# Designing a minibinder against a PIN domain: one substitution at a time

The target is a PIN domain-containing protein from the TACK group of archaea. The surface covered by the binder has a greasy centre and a charged rim. Target residues L17, M19, A20 and F21 lie on one side of the centre, P62, V63 and L64 on another, with F73 and Y77 close by. Around them sit the target's arginines (R36, R58, R60, R76, R113, R138) and its acids (E23, E51, E69, D137, D139).

The binder is a small helical protein of 88 residues. Its helices 2 and 3 cover much of the greasy centre, and helix 5 runs past Y14, L17 and F21 towards the charged rim. Every structure and every binding outcome below is computed, not measured in a laboratory.

Target sequence: MEEEKPRKVIVDTYVLLAMAFGELGEKASQLLQDVRRGRIVGLLPVTVAYEYIVHWRRGRIPVLTSLEEVVTFLTRYFRVENLDLIDWVKAAEIKHKGDSLLRDAEDPGLKRRRLSIVDSTVIVLAQKHRAPIATGDRDLAYVASKLGITIAW

Starting binder sequence: MLKLYVAKKNLVAVMLIDLGYEAYKANGATPEALKAFLDYAEDVAKRAVVNMEAMMNEAFFNSPDFDDEDEHDFFRRRRRRYRRRRRQ

Co-folded model of the target and the binder:
Amino acid sequence: MEEEKPRKVIVDTYVLLAMAFGELGEKASQLLQDVRRGRIVGLLPVTVAYEYIVHWRRGRIPVLTSLEEVVTFLTRYFRVENLDLIDWVKAAEIKHKGDSLLRDAEDPGLKRRRLSIVDSTVIVLAQKHRAPIATGDRDLAYVASKLGITIAW
Amino acid sequence: MLKLYVAKKNLVAVMLIDLGYEAYKANGATPEALKAFLDYAEDVAKRAVVNMEAMMNEAFFNSPDFDDEDEHDFFRRRRRRYRRRRRQ
């Protein structure tokens, strides 16, 4: 038998920010400690990395003080996942469907929301890798669940 | 003791310290590299404490850095929660 591959999870911008501010719940903290230890592969969409770096450049993540620290952290603890054109075509369709799903939601807080471009790429890569999404973002979690994607907690 | 506790709650700080330790070993584990690592780890722990205090600080949430269109909902929701508690 071949060695069993470790679990994979897609991380989103919400969870990376929660890590930086000590705002992970117990289950999320345990999951991300498993990523830290290499027991779980944290897949990082390149669009999420972009968004995180934009927030860092705006001074929103004070624990990180240089671009070298930011890039080293993102690349040493996560596996960066690029999108090709086919992935982007799928992401545009997911955004269209996701915006409609949110509009039709019963919760008024969701009805006013749209699925971000970044969140649509998170969903596409979750489908591509057959991996759950680690997020506390309600919009993403709602749309992902409606599309049959597991939220990892 | 408080700085260590807060740094452990900030998983980015923990991971930065892990990376600093790996660099210390890669630099030959010399006394000079050890001092550099310990100074770095102390600095990261201090940043983690400041970061937690910033989440409680109105000036942080009212800075111009939070008023643009690319603000993630994570920050907006926390700013609203902070302001609601202040107003009661």

Each design changes one residue of the working design, which is the best so far. A substitution is carried forward only if it is predicted to improve binding.

## 1. R78→A

The substitution is R78→A, on the binder's helix 5. The interface with the target is plausibly as stable as before, so the working design stays as it is. R78 forms a salt bridge with target E23 and rests against it. A78 is too short to do either and has no steady contact. One charge pair at the rim may simply contribute little here.

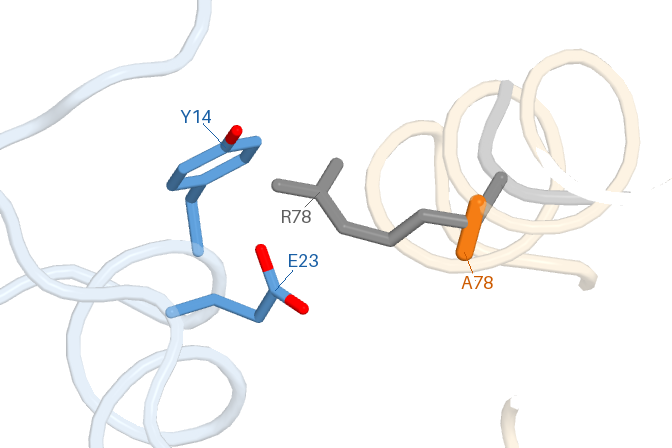
Close-up of R78→A near target residues Y14 and E23, with the old side chain in gray, the new one in orange and the target's residues in blue. Each close-up shows one of several predicted models, with close polar atoms joined by dashes; the discussion ignores those that don't recur across predictions.

## 2. N10→M

This design makes the substitution N10→M, in the loop before helix 2. Predicted binding stays put, and N10 is kept. The asparagine side chain hydrogen-bonds to the backbone of target A20 and also touches that residue. Methionine gives up the hydrogen bond but reaches both A20 and F21. A polar contact is traded for a greasy one, and the two may roughly cancel.

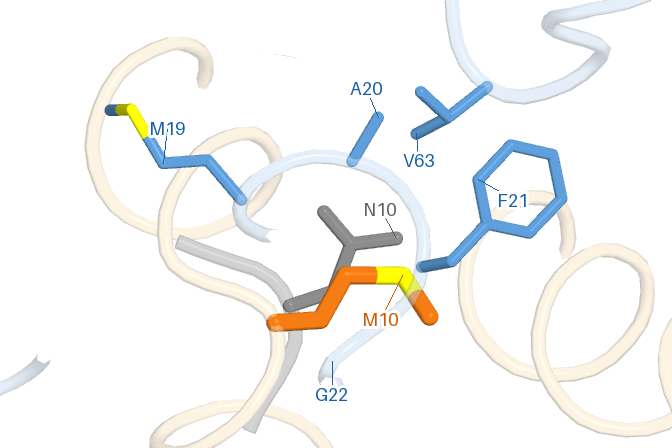
Close-up of N10→M beside target residues M19, A20, F21, G22 and V63.

## 3. F74→K

Here the substitution is F74→K, on helix 5. The variant's engagement with the target likely remains steady, and the working design keeps F74. The phenylalanine lies against target Y14, L17, A18 and F21. The lysine leaves that greasy patch and forms salt bridges with E51 and D119 instead, while the modelled pose shifts and binder H72 loses its contacts with T13, Y14 and L17. The new charge pairs plausibly make up for the lost greasy contact.

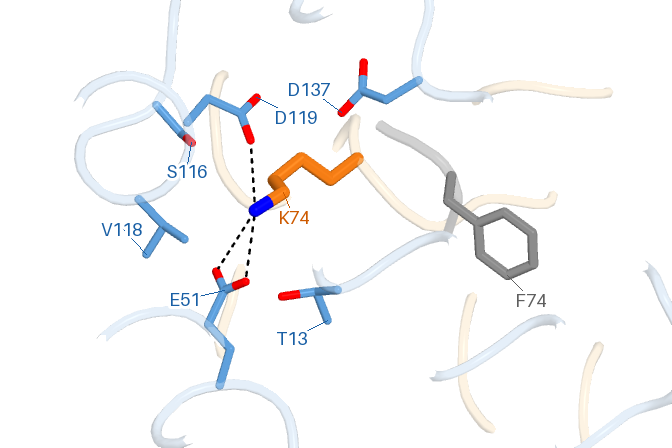
Close-up of F74→K, with the old binder laid onto the new pose, near target residues T13, E51, S116, V118, D119 and D137.

## 4. D73→N

The substitution is D73→N, at the start of helix 5. With it applied, contact with the target should persist at the same predicted strength, so D73 stays. The aspartate has only a slight contact with target R113. The asparagine hydrogen-bonds to R113, D137 and D139, and it touches D137. Being neutral, it can sit near both charges without repulsion, but elsewhere D68 loses its salt bridge with R58 and H72 loses H55, which may offset the gain.

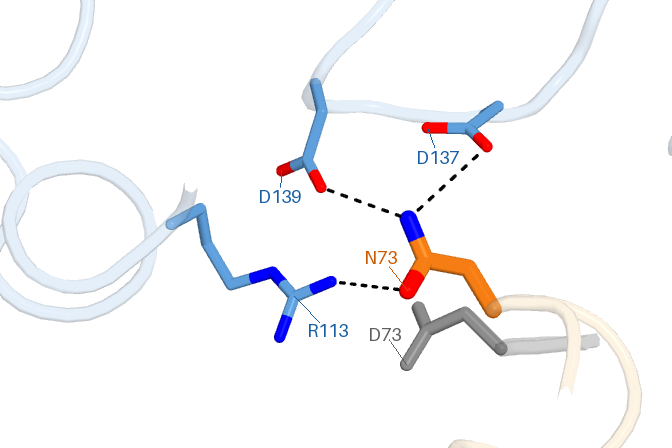
Close-up of D73→N among target residues R113, D137 and D139.

## 5. R47→L

This design carries R47→L, in helix 3. It will likely bind the target no differently, and R47 remains in the working design. The arginine does several jobs: it hydrogen-bonds to T65 and to the backbone of V63, pairs with E69, and lies along V63 and T65. Leucine keeps only the contact with V63. Nearby, V50 now meets P62 and M52 meets F21, so added greasy contact may compensate for the lost polar network.

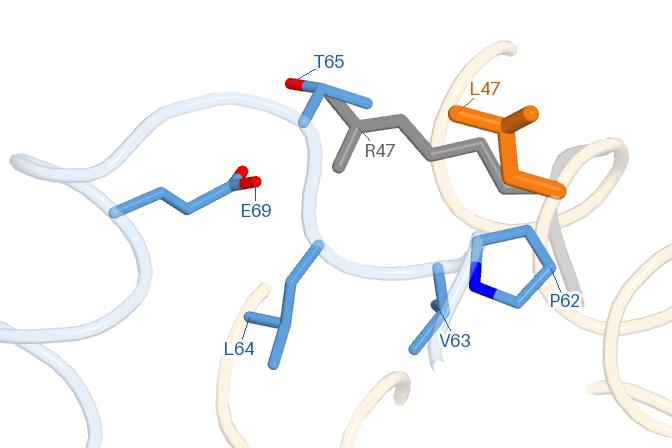
Close-up of R47→L near target residues P62, V63, L64, T65 and E69.

## 6. D68→T

The substitution is D68→T, in the loop before helix 5. The interface is plausibly as stable as before, and D68 is retained. The aspartate forms salt bridges with target R58 and R60, whereas the uncharged threonine has no steady contact. Binder D70 still pairs with R60, which may explain why the loss is tolerated.

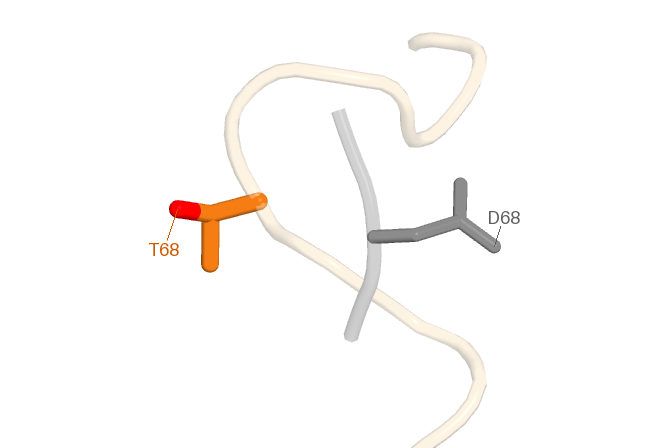
Close-up of D68→T, with the old binder laid onto the new pose; no target residue is close enough to be drawn.

## 7. H72→K

Next is H72→K, where the loop meets helix 5. Predicted binding stays put, so the histidine is kept. H72 touches target T13, Y14, L17 and H55. Lysine holds on to the first three and adds salt bridges with E51, D119 and D137. Its positive charge suits this acidic pocket, yet binder N51 loses its contacts with A20, F21 and P62 in the same model, a plausible counterweight.

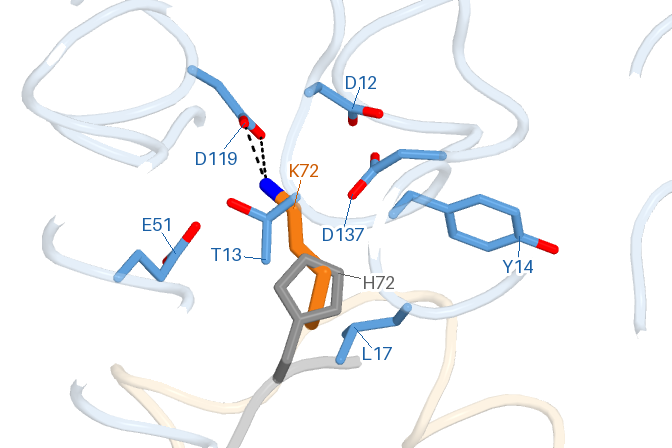
Close-up of H72→K near target residues D12, T13, Y14, L17, E51, D119 and D137.

## 8. D65→K

The substitution is D65→K, in the loop after helix 4. The variant's engagement with the target likely remains steady, and D65 stays. The contact that matters in the model is a hydrogen bond from the binder's backbone to target R60, and it survives the change. The lysine side chain also rests on G59 and R60. Because the backbone makes the bond, the identity of the side chain may matter little.

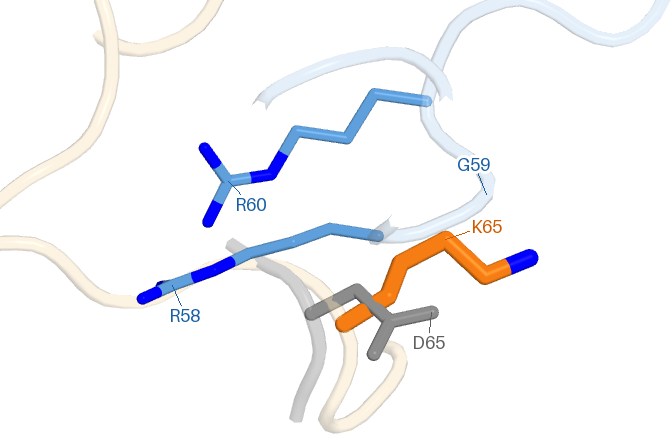
Close-up of D65→K near target residues R58, G59 and R60.

## 9. N51→T

Here N51→T changes the middle of helix 3. Contact with the target should strengthen, so T51 joins the working design. The asparagine hydrogen-bonds to the backbone of A20 and touches F21 and P62. Threonine keeps F21 and P62, adds V63, and moves the hydrogen bond to the backbone of V63. Its side chain has both a methyl and a hydroxyl group, which plausibly suits a greasy surface with backbone polar groups within reach.

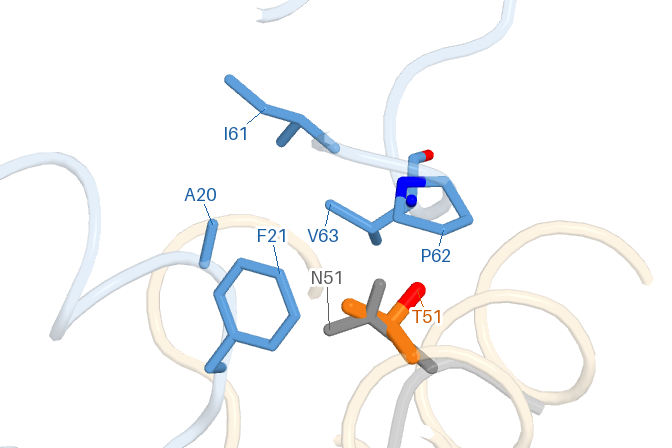
Close-up of N51→T near target residues A20, F21, I61, P62 and V63.

## 10. F61→W

The substitution is F61→W, on the short helix 4. The binder will likely bind the target better, and W61 is carried forward. The contacts do not explain this. Neither the phenylalanine nor the tryptophan touches the target steadily, and the changes elsewhere are mostly losses: N10 leaves A20, L11 loses its backbone bond with M19, and D70 loses its salt bridge with R60. Only D18 gains, with a hydrogen bond to Y77.

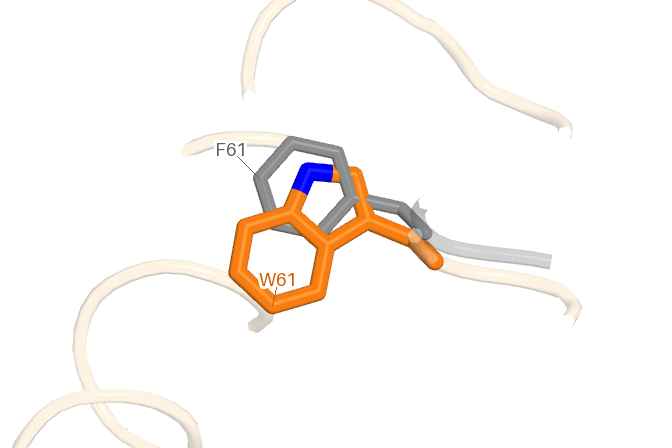
Close-up of F61→W; no target residue is close enough to be drawn.

## 11. N10→S

This design returns to position 10 with N10→S. The interface is plausibly as stable as before, and the working design keeps N10. Both side chains hydrogen-bond to the backbone of target A20, so the key contact is unchanged. Serine is smaller but still polar, which is probably enough for this job.

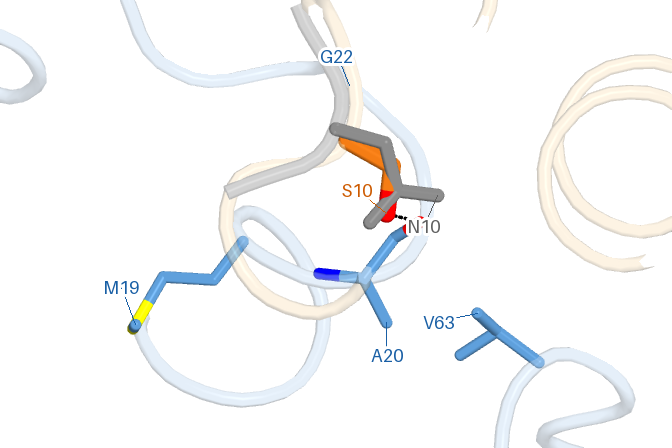
Close-up of N10→S near target residues M19, A20, G22 and V63.

## 12. D68→E

Position 68 is tried again, now as D68→E. Predicted binding stays put, and D68 is kept. The aspartate pairs with target R58 and R60. Glutamate has the same charge on a longer side chain, yet it makes no steady contact, and D70 loses its pairing with R58. As with threonine at this position, losing these rim salt bridges seems to cost little.

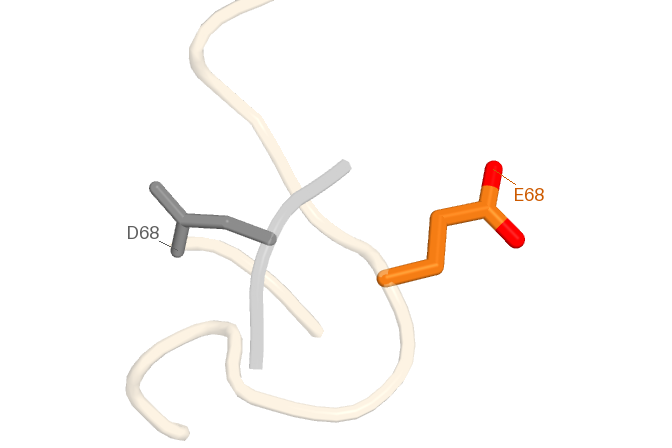
Close-up of D68→E, with the old binder laid onto the new pose; no target residue is close enough to be drawn.

## 13. A54→L

The substitution is A54→L, on helix 3. The variant's engagement with the target likely intensifies, and L54 enters the working design. Alanine is too small to make steady contact. Leucine reaches F21 and P62, and its added greasy surface is a plausible reason for the gain. Not everything improves: T51 no longer touches V63, and D18 loses its hydrogen bond to Y77.

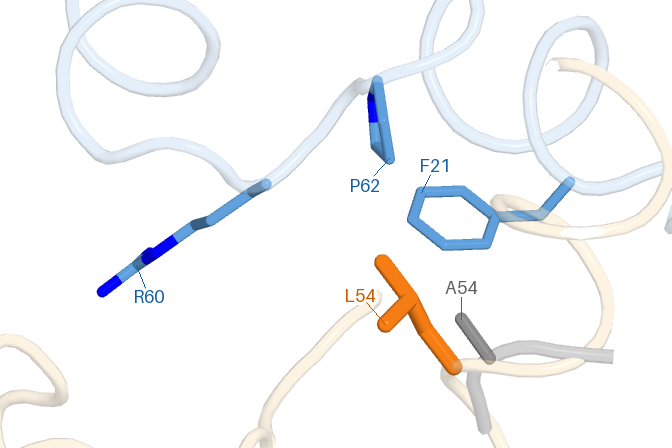
Close-up of A54→L near target residues F21, R60 and P62.

## 14. D73→E

Here position 73 changes again, with D73→E. Contact with the target should weaken, so D73 remains. In the working design, the aspartate hydrogen-bonds to the backbone of R138 and sits against D137, despite their like charges. Glutamate loses both and only grazes R113. On helix 3, T51 also loses P62 and its bond to the backbone of V63. The charge is the same, so the extra length is the likelier problem.

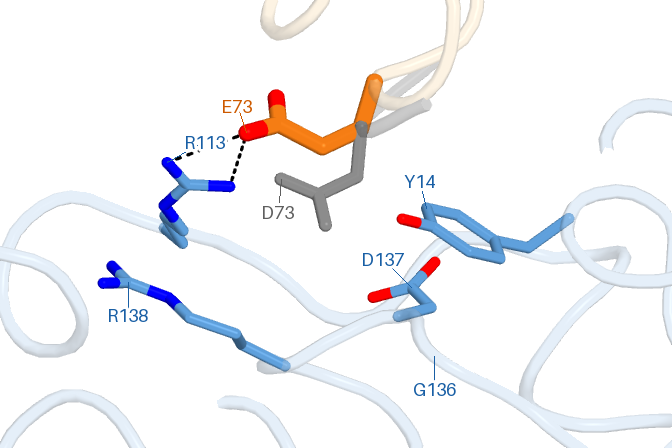
Close-up of D73→E near target residues Y14, R113, G136, D137 and R138.

## 15. V50→E

The substitution is V50→E, on helix 3. The binder will likely bind the target no differently, and V50 is kept. Valine touches target P62; the charged glutamate does not, and R47 loses its hydrogen bond to T65. M52 gains a contact with G22. V50's contact may be too small a part of the interface for its loss to show.

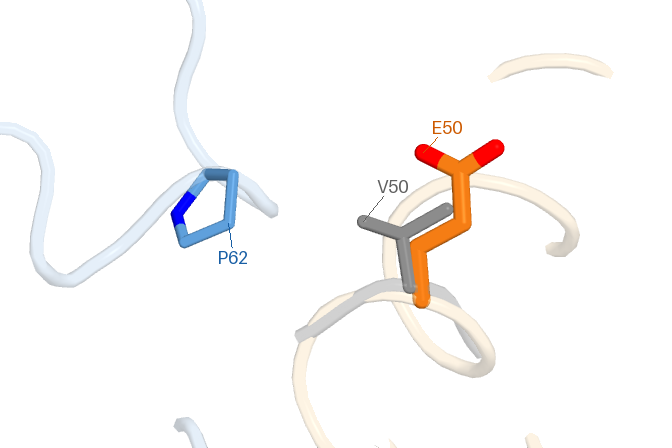
Close-up of V50→E near target residue P62.

## The final design

The best design overall carries N51→T, F61→W and A54→L together. It is predicted to bind far better than the starting binder, and its modelled interface is a confident one.

Final binder sequence: MLKLYVAKKNLVAVMLIDLGYEAYKANGATPEALKAFLDYAEDVAKRAVVTMELMMNEAFWNSPDFDDEDEHDFFRRRRRRYRRRRRQ

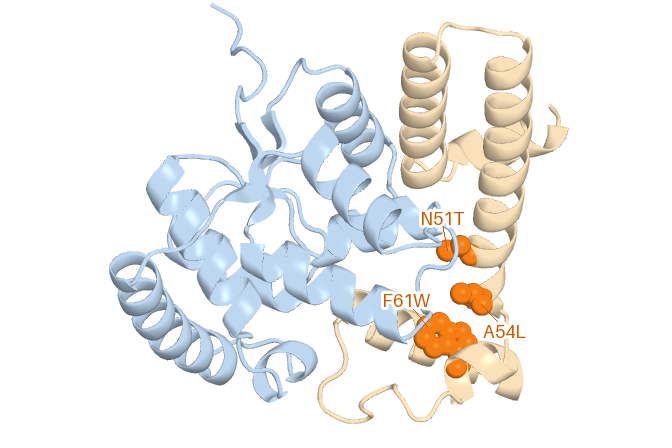
The whole final complex, with the target in pale blue, the binder in pale orange and the side chains that differ from the start as orange spheres.

## What this target wants from a binder

The predictions favor building on the greasy centre, especially around target F21, P62 and V63. Helix 3 of the binder faces it. Position 54 favors a greasy side chain long enough to reach F21 and P62, as leucine does and alanine does not. Position 51 favors threonine over asparagine, a compact side chain that combines greasy contact with a hydrogen bond to the backbone of V63.

Position 61 favors tryptophan over phenylalanine, but the contacts give no reason, so this is a result to note rather than a rule to extend.

Position 73 calls for a short side chain: aspartate and asparagine are predicted to do equally well, while the longer glutamate is the one to avoid. Position 10 tolerates asparagine, serine or methionine.

At the rim, charges should complement the target's: acids near R58 and R60, bases near E23 and E69. Yet no single rim salt bridge looks decisive, since removing those at positions 47, 68 or 78 leaves predicted binding about level. Nor do new ones guarantee a gain, as the lysines at 72 and 74 show. It is better not to count on extra charge pairs alone, particularly where they disturb contacts at the centre.